# Fitting a helical minibinder to a Chitinibacteraceae RNA-binding protein

The surface this binder covers is a sheet of strands with flanking loops, on an RNA-binding protein from Chitinibacteraceae. Leucines and alanines fill the middle, with an arginine and asparagines toward one edge and a tryptophan-bearing tail at another.

The target sequence, possibly a single domain of the protein: MSQILLGNIPPEASIDDIRALLQDLGVPGLGEITLAEGLSDRLAALITLDLGDTEAGAVSQQLNGHLWRERMLSCAHTNLGWGQ

The starting 69-residue minibinder, which meets it through its first and third helices: SSSLSKSALKALKKKLLALAADFLDQLNEGRNKEEAVKEVEEEIEEIAEEAGGELSEFVSDALDFIRSA

Co-folded model of the target and the binder:
Amino acid sequence: MSQILLGNIPPEASIDDIRALLQDLGVPGLGEITLAEGLSDRLAALITLDLGDTEAGAVSQQLNGHLWRERMLSCAHTNLGWGQ
Amino acid sequence: SSSLSKSALKALKKKLLALAADFLDQLNEGRNKEEAVKEVEEEIEEIAEEAGGELSEFVSDALDFIRSA
Repeated sequence: MSQILLGNIPPEASIDDIRALLQDLGVPGLGEITLAEGLSDRLAALITLDLGDTEAGAVSQQLNGHLWRERMLSCAHTNLGWGQ
Repeated sequence: SSSLSKSALKALKKKLLALAADFLDQLNEGRNKEEAVKEVEEEIEEIAEEAGGELSEFVSDALDFIRSA
């Protein structure tokens, strides 16, 4: 299990919207999505992936800089916030 | 010396996630990495004080994340 941290998410997005984005991009192994309110008009999401570190790193590189709903998403592979 | 509730700790963990994501956002917006690290470190350390040591592993992970990026 690996995790990615997604930032600069538009404030109106739901967990279901984020799941749909990842599914549409072909991201496999989607697990739990934890949503946090960021500073200003941004959300952050910690996404658990049933993937190895190399594959999760590749997913994060695909998402970092991805244009979604008029915003450039930020993303990195991370160990942060492992469920508790 | 007093322990925080599970819900209070969960809220502080979400603040750490938001700070780590804000750091990434700042880098993508062209902010100098060393300046972004300094600012976000200070905010992480404020959360660490609020947690009274109960999130030391998560705080350490957050600091390592932004320092190594």

All structures and effects on binding are computed, with a model scoring each interface, and nothing is measured. Each step mutates the parent sequence, meaning the best design so far.

## Step 1: L17I/D25A/E29I/F65Y

Binder Leu17 touches target Leu46, and Phe65 covers target Leu5, Ala76 and Thr78. The binder's Asp25 and Glu29 pair with target Arg42, and Asp25 also hydrogen-bonds to target Asn8 and Ser74.

Predicted affinity falls sharply. Those polar bonds disappear, and Tyr65 leaves target Ala76 and Thr78. Either loss may outweigh the wider contacts of Ile17.

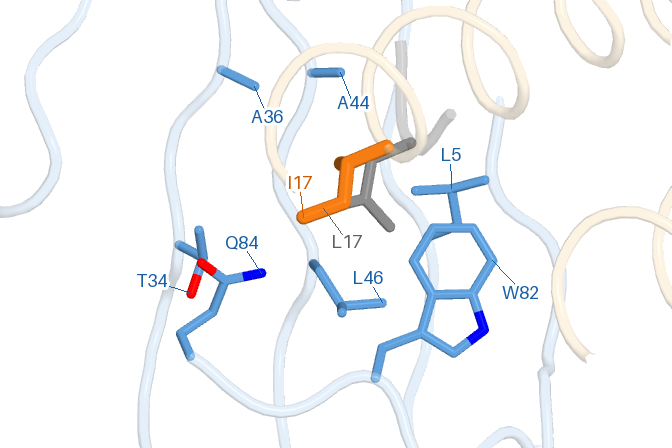
L17I near target Leu46 and Trp82, with the old side chain gray, the new one orange and target residues blue. Only one of the repeated predictions is pictured each time, with dashes for its possible hydrogen bonds; some don't hold up in repeat predictions, and the text doesn't count them.

## Step 2: K13L/A21L/L24P

Binder Lys13 touches target Gln84, Ala21 sits against target Leu5 and Ala44, and Leu24 covers target Leu5, Cys75 and Ala76. The set is predicted to be strongly deleterious, and no reliable complex emerges. Proline probably disrupts the first helix, while Leu21 may crowd the sheet.

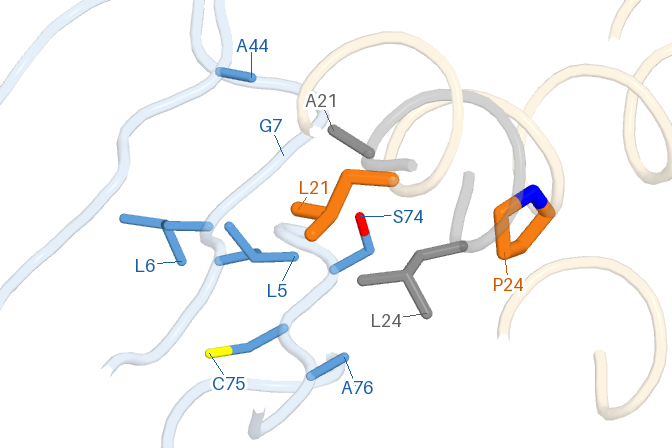
A21L and L24P beside target Leu5, Ala44 and Ala76.

## Step 3: L17I/D22E/S56P/A62V

The binder's Leu17 and Asp22 meet target Leu46 and Leu39 respectively, Ala62 grazes target Leu80, and Ser56 is off the interface. The result is neutral by the score. Glu22 pairs with target Arg42, and Ile17 and Val62 reach target Trp82, but proline in the third helix may cancel any benefit.

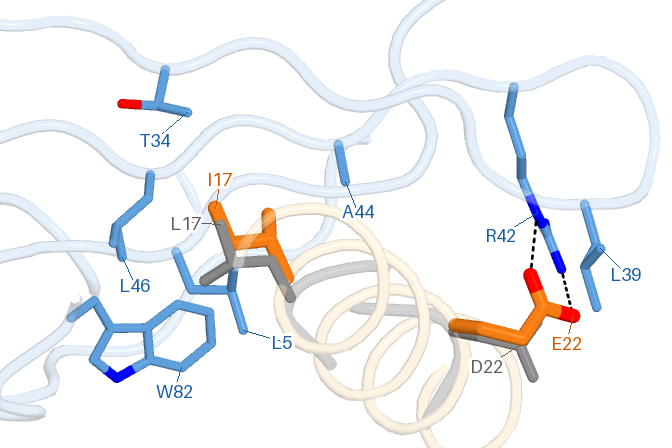
L17I and D22E with target Arg42, Leu46 and Trp82.

## Step 4: A18I/A21M/F58N/F65N

The binder's Ala18 and Ala21 face the sheet near target Ala44, Phe58 brushes target Trp82, and Phe65 rests on target Leu5, Ala76 and Thr78. These mutations are computed to be highly unfavorable, leaving the binder's placement uncertain. Enlarging the alanines may cause crowding, and the asparagines remove hydrophobic surface.

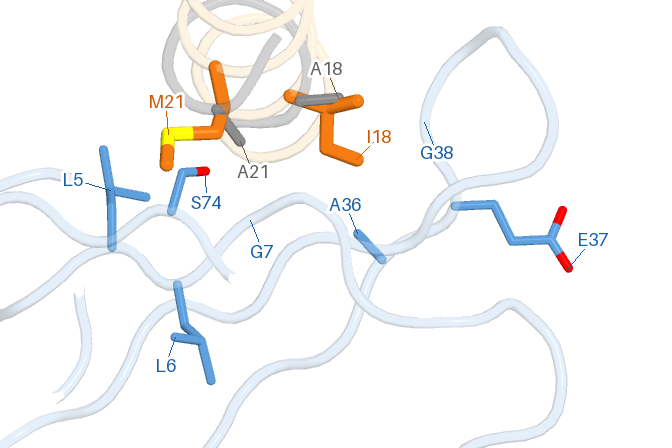
A21M and A18I near target Leu5, Ala36 and Gly38.

## Step 5: K13A/L17I/D22E/A62V

Binder Lys13, Leu17 and Asp22 contact target Gln84, Leu46 and Leu39 respectively, while Ala62 just reaches target Leu80. Predicted affinity rises, and this becomes the parent sequence.

Ala13 now meets target Trp82, Ile17 spans target Thr34, Ala36 and Leu46, and Val62 settles against target Leu80. The longer Glu22 forms a salt bridge with target Arg42. Relative to step 3, the difference lies in adding K13A, omitting the proline, or both.

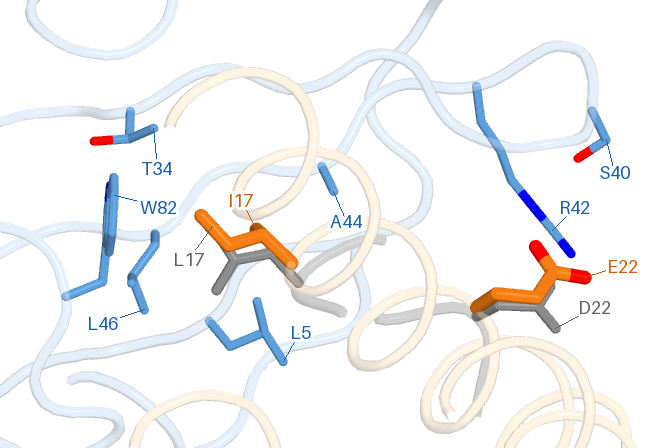
L17I and D22E among target Thr34, Arg42 and Leu46.

## Step 6: N28E/F58A/F65S

Binder Asn28 hydrogen-bonds to target Asn64 and Ser74, Phe58 lies against target Leu80 and Trp82, and Phe65 covers the sheet. The variant is far inferior by the score. Glu28 loses the hydrogen bonds, Ala58 releases target Leu80, and Ser65 only skims target Thr78. Lost aromatic packing probably contributes.

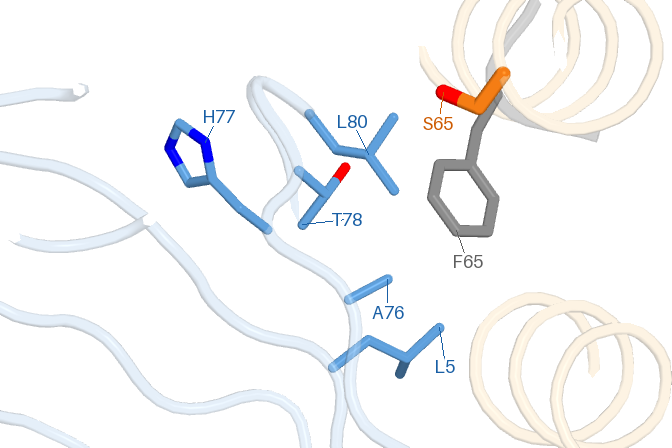
F65S opposite target Leu5, Ala76 and Thr78.

## Step 7: A13K/K14Q/A20T/L55E

Binder Ala13 touches target Trp82, and Lys14 lies along target Thr34 and Ala36. Ala20 and Leu55 brush target Leu5 and Trp82 respectively. A large drop in predicted affinity follows. Lys13 and Thr20 gain contacts, but Gln14 loosens and Glu55 makes none. A charge replacing Leu55 might also disturb the binder's own packing.

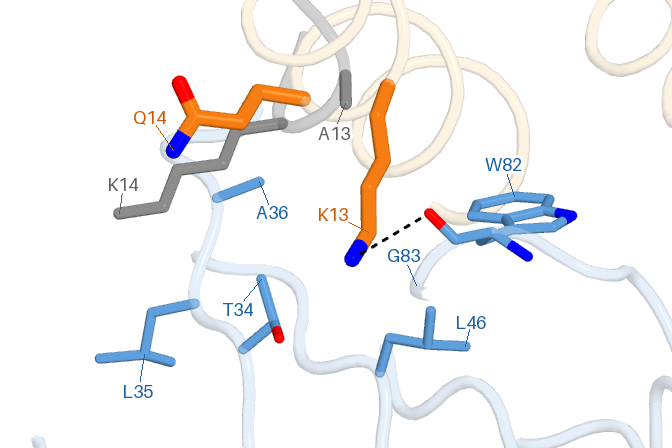
K14Q and A13K near target Thr34, Ala36 and Trp82.

## Step 8: I17V/E22K/E43G

Binder Ile17 spans target Thr34, Ala36 and Leu46, Glu22 pairs with target Arg42, and Glu43 grazes target Leu39. The change is computed to be unfavorable. Val17 no longer reaches target Thr34, and Lys22 cannot pair with an arginine. Both losses may matter, and glycine could weaken the second helix.

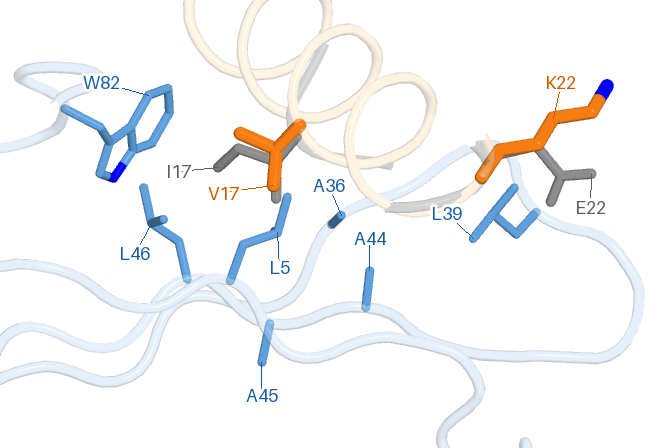
I17V and E22K with target Ala36, Leu39 and Leu46.

## Step 9: E22D/D25F/E43Q

The binder's Glu22 and Asp25 pair with target Arg42, Asp25 also bonds to target Asn8 and Ser74, and Glu43 borders target Leu39. Predicted affinity holds about steady. Asp22 keeps its salt bridge, though those from binder positions 25 and 29 vanish. Phe25 lies against target Asn8 and Arg42, perhaps compensating through packing.

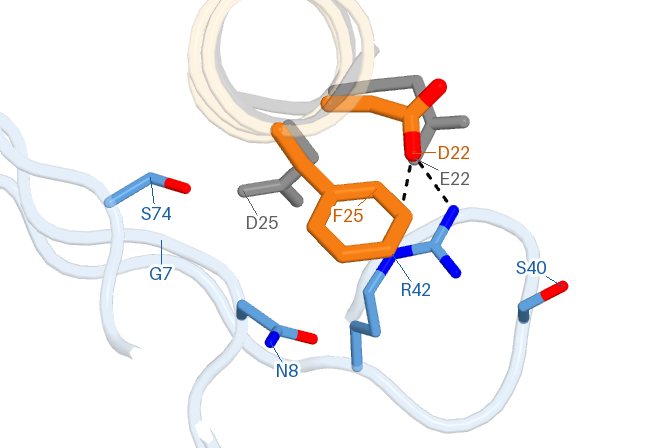
D25F and E22D beside target Asn8, Arg42 and Ser74.

## Step 10: A13R/K14L/D25N

Binder Ala13 meets target Trp82, Lys14 meets target Thr34 and Ala36, and Asp25 links target Asn8, Arg42 and Ser74. The trio is predicted to be neutral. Arg13 leaves the tryptophan, and Leu14 retains target Ala36. Asn25 preserves the hydrogen bonds without the salt bridge, suggesting that charge is optional there.

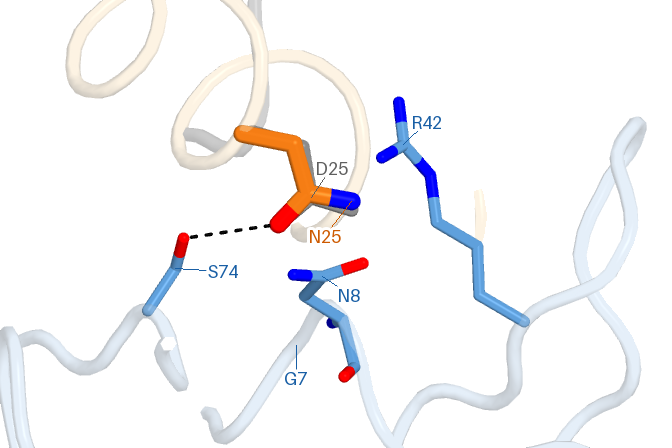
D25N among target Gly7, Asn8, Arg42 and Ser74.

## Step 11: S3H/K14L/I47V

Of these binder residues, only Lys14 is at the interface, on target Thr34 and Ala36. The combination is predicted to be beneficial and becomes the parent sequence.

Leu14 offers target Ala36 a nonpolar partner, while binder Ile17 gains target Trp82 and Phe65 gains target Leu80. His3 and Val47 make no lasting target contact. K14L also appears in the neutral step 10, so the contacts do not fully explain the gain.

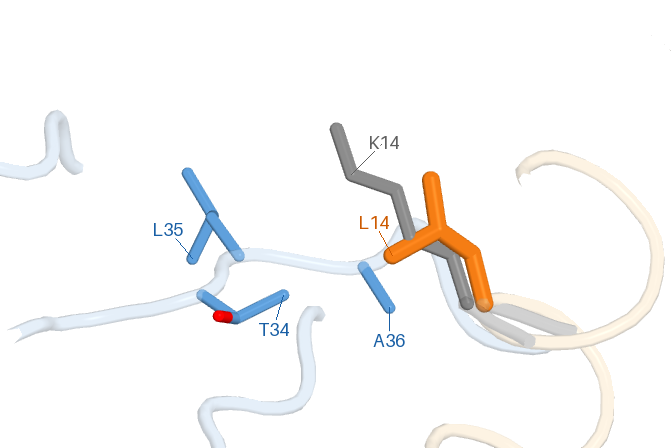
K14L alongside target Thr34, Leu35 and Ala36.

## Step 12: S7A/A18G/D61S

Binder Ser7 is off the interface, Ala18 skims the strand around target Glu37, and Asp61 touches target Leu80. The score rates this about level with the parent sequence. Gly18 and Ser61 keep the same neighbors, so small side chains seem sufficient at both positions.

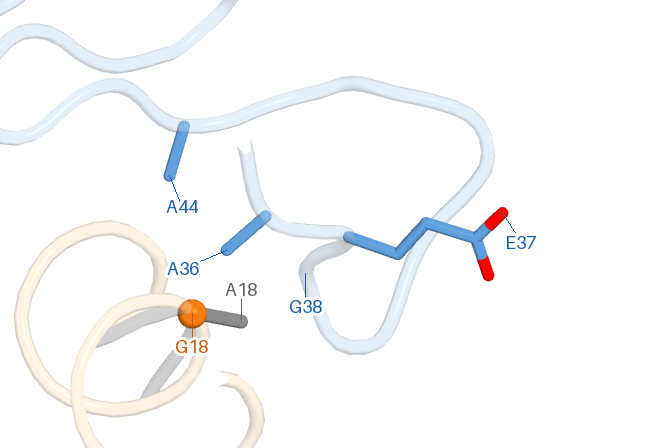
A18G facing target Ala36, Glu37, Gly38 and Ala44.

## Step 13: H3S/A13K/L14K/V62A

These mutations restore starting residues. Binder Ala13, Leu14 and Val62 touch target Trp82, Ala36 and Leu80 respectively, while His3 has no target partner. Predicted affinity falls. Lys13 makes no stable contact, and both Ala62 and Phe58 lose target Leu80. Poorer packing on that leucine may contribute, despite gains elsewhere.

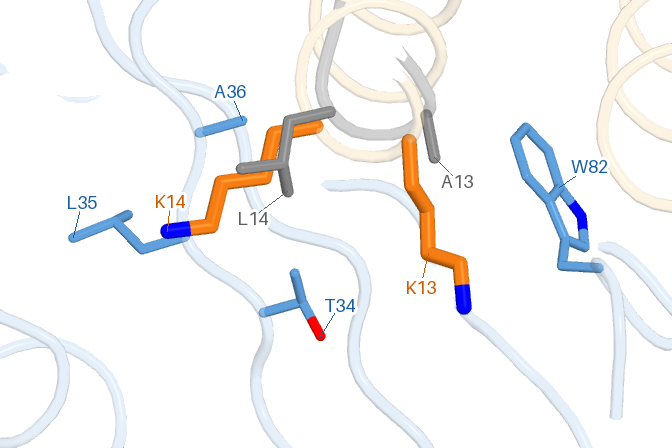
L14K and A13K near target Thr34, Ala36 and Trp82.

## Step 14: A18G/N28Q/E49R/D61S

Binder Asn28 bonds to target Asn64 and Ser74, Ala18 skims the sheet, Asp61 touches target Leu80, and Glu49 is outside the interface. The computed effect is neutral. Gln28 keeps the bond to target Asn64 and adds one to the backbone of target Leu73, apparently an even trade for the serine bond.

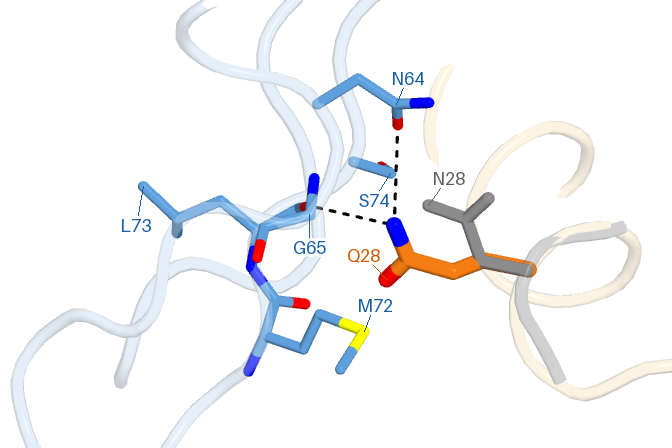
N28Q with target Asn64, Met72, Leu73 and Ser74.

## Step 15: A13W/L24V/F65M

Binder Ala13 meets target Trp82, while Leu24 and Phe65 share target Leu5 and Ala76. By the score, the variant is much inferior. Trp13 adds target Thr34, but Val24 loses target Leu5 and Cys75, and Met65 merely brushes target Thr78. Uncovering the hydrophobic center is the likely cost.

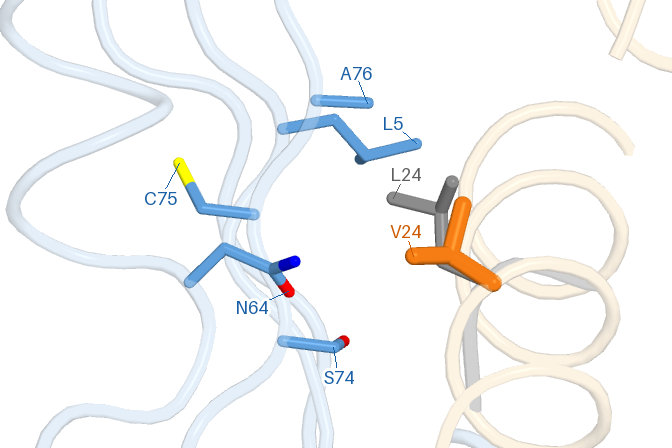
L24V opposite target Leu5, Cys75 and Ala76.

## Step 16: I17Q/A18R/L24T/D61M

The binder's Ile17 and Leu24 cover target Leu46 and Leu5 respectively, Ala18 faces the sheet, and Asp61 touches target Leu80. Predicted affinity drops steeply, with no dependable binding geometry. The polar replacements probably suit those leucines poorly, and Arg18 may lack room.

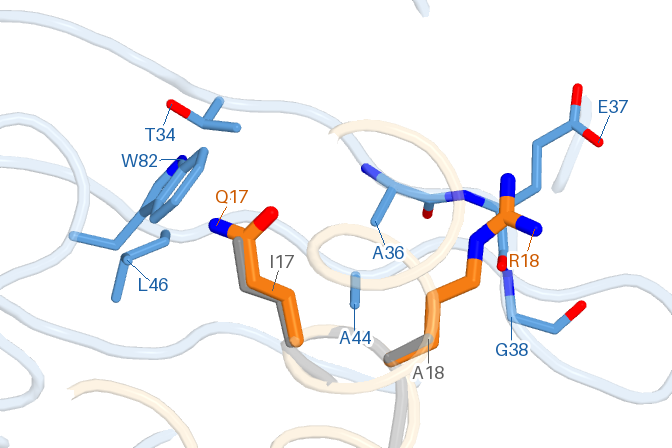
I17Q and A18R overlaid on the parent sequence's pose, near target Ala36, Glu37 and Leu46.

## Step 17: E29D/E43I/V62N

Binder Glu29 pairs with target Arg42, Glu43 grazes target Leu39, and Val62 rests on target Leu80. This set is predicted to be severely deleterious. None of the new residues holds a target contact, and binder Asp61 also leaves the leucine. Since step 9 tolerates losing the Glu29 salt bridge, polar Asn62 is a plausible cause.

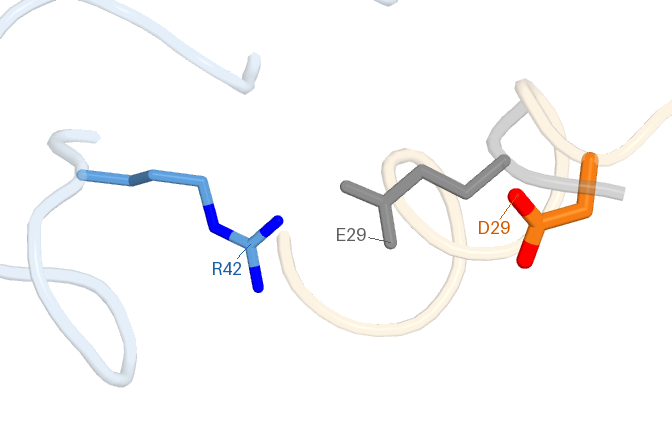
E29D beside target Arg42.

## Step 18: L14K/K15R/E43K/D61S

Binder Leu14 and Asp61 touch target Ala36 and Leu80 respectively, Glu43 borders target Leu39, and Lys15 has no target partner. Predicted affinity is essentially unchanged. Lys14 regains target Thr34 and Ser61 bonds to the backbone of target Leu80, perhaps offsetting the loss of binder Glu22's salt bridge.

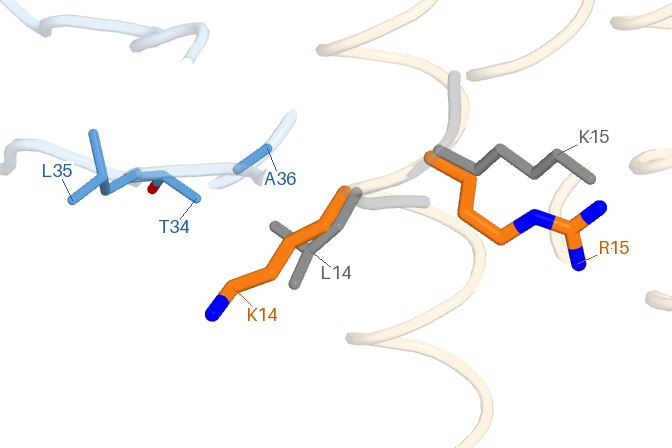
L14K and K15R near target Thr34, Leu35 and Ala36.

## Step 19: L14P/A21L/D25L/E29L

Binder Leu14 touches target Ala36, Ala21 fits against target Leu5 and Ala44, and Asp25 and Glu29 engage target Arg42. The mutations are computed to be very unfavorable, and the binder cannot be placed reliably. A distorted helix, crowding by Leu21 and lost polar bonds could all contribute.

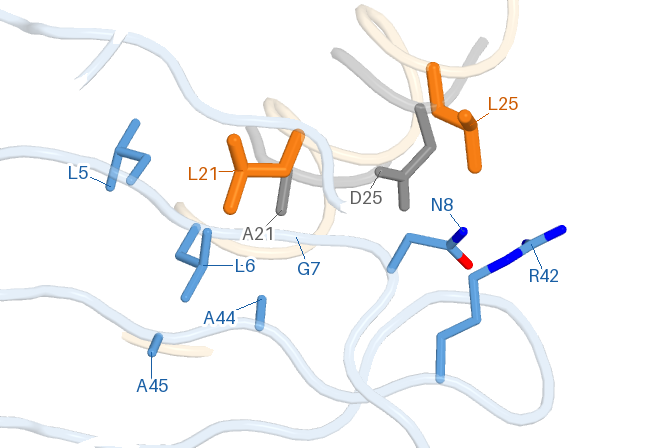
D25L and A21L with target Leu5, Asn8, Arg42 and Ala44.

## What this target wants from a binder

The best design by the score comes from step 11 and carries S3H/K13A/K14L/L17I/D22E/I47V/A62V: SSHLSKSALKALALKLIALAAEFLDQLNEGRNKEEAVKEVEEEIEEVAEEAGGELSEFVSDVLDFIRSA

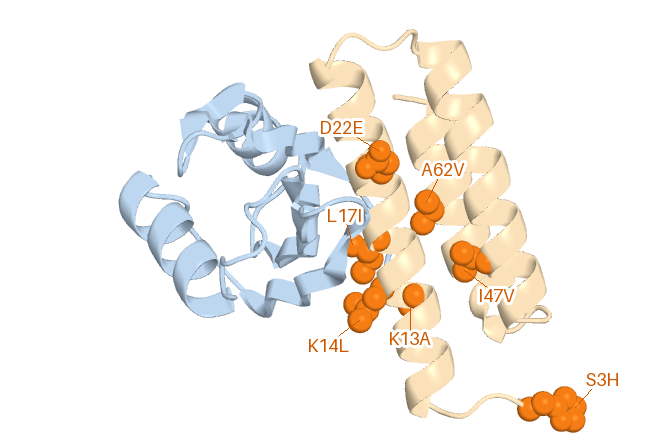
The final complex, with the target pale blue, the binder pale orange and side chains that differ from the start as orange spheres.

Its interface is modelled with confidence, but mutations always come in groups here, so individual preferences remain inferences.

At the center, the predictions favor hydrophobic cover: binder Leu24 and Phe65 over target Leu5 and Ala76, Ile17 over target Leu46, and small residues at binder positions 18 and 21. Along the target's tail, they favor binder Ala13, Phe58 and Val62 as nonpolar partners for target Leu80 and Trp82.

The polar edge appears more forgiving. The predictions favor an acid at binder position 22 near target Arg42, supported by Glu29, and an amide at 28 for target Asn64. Binder position 25 accepts aspartate, asparagine or phenylalanine, all of which reach target Asn8 and Arg42. Binder position 14 takes leucine or lysine, and 61 takes aspartate or serine.

The predictions argue against proline in the binder's first helix, bulk at 18 or 21, polar side chains at 17 or 62, and giving up Leu24 or Phe65.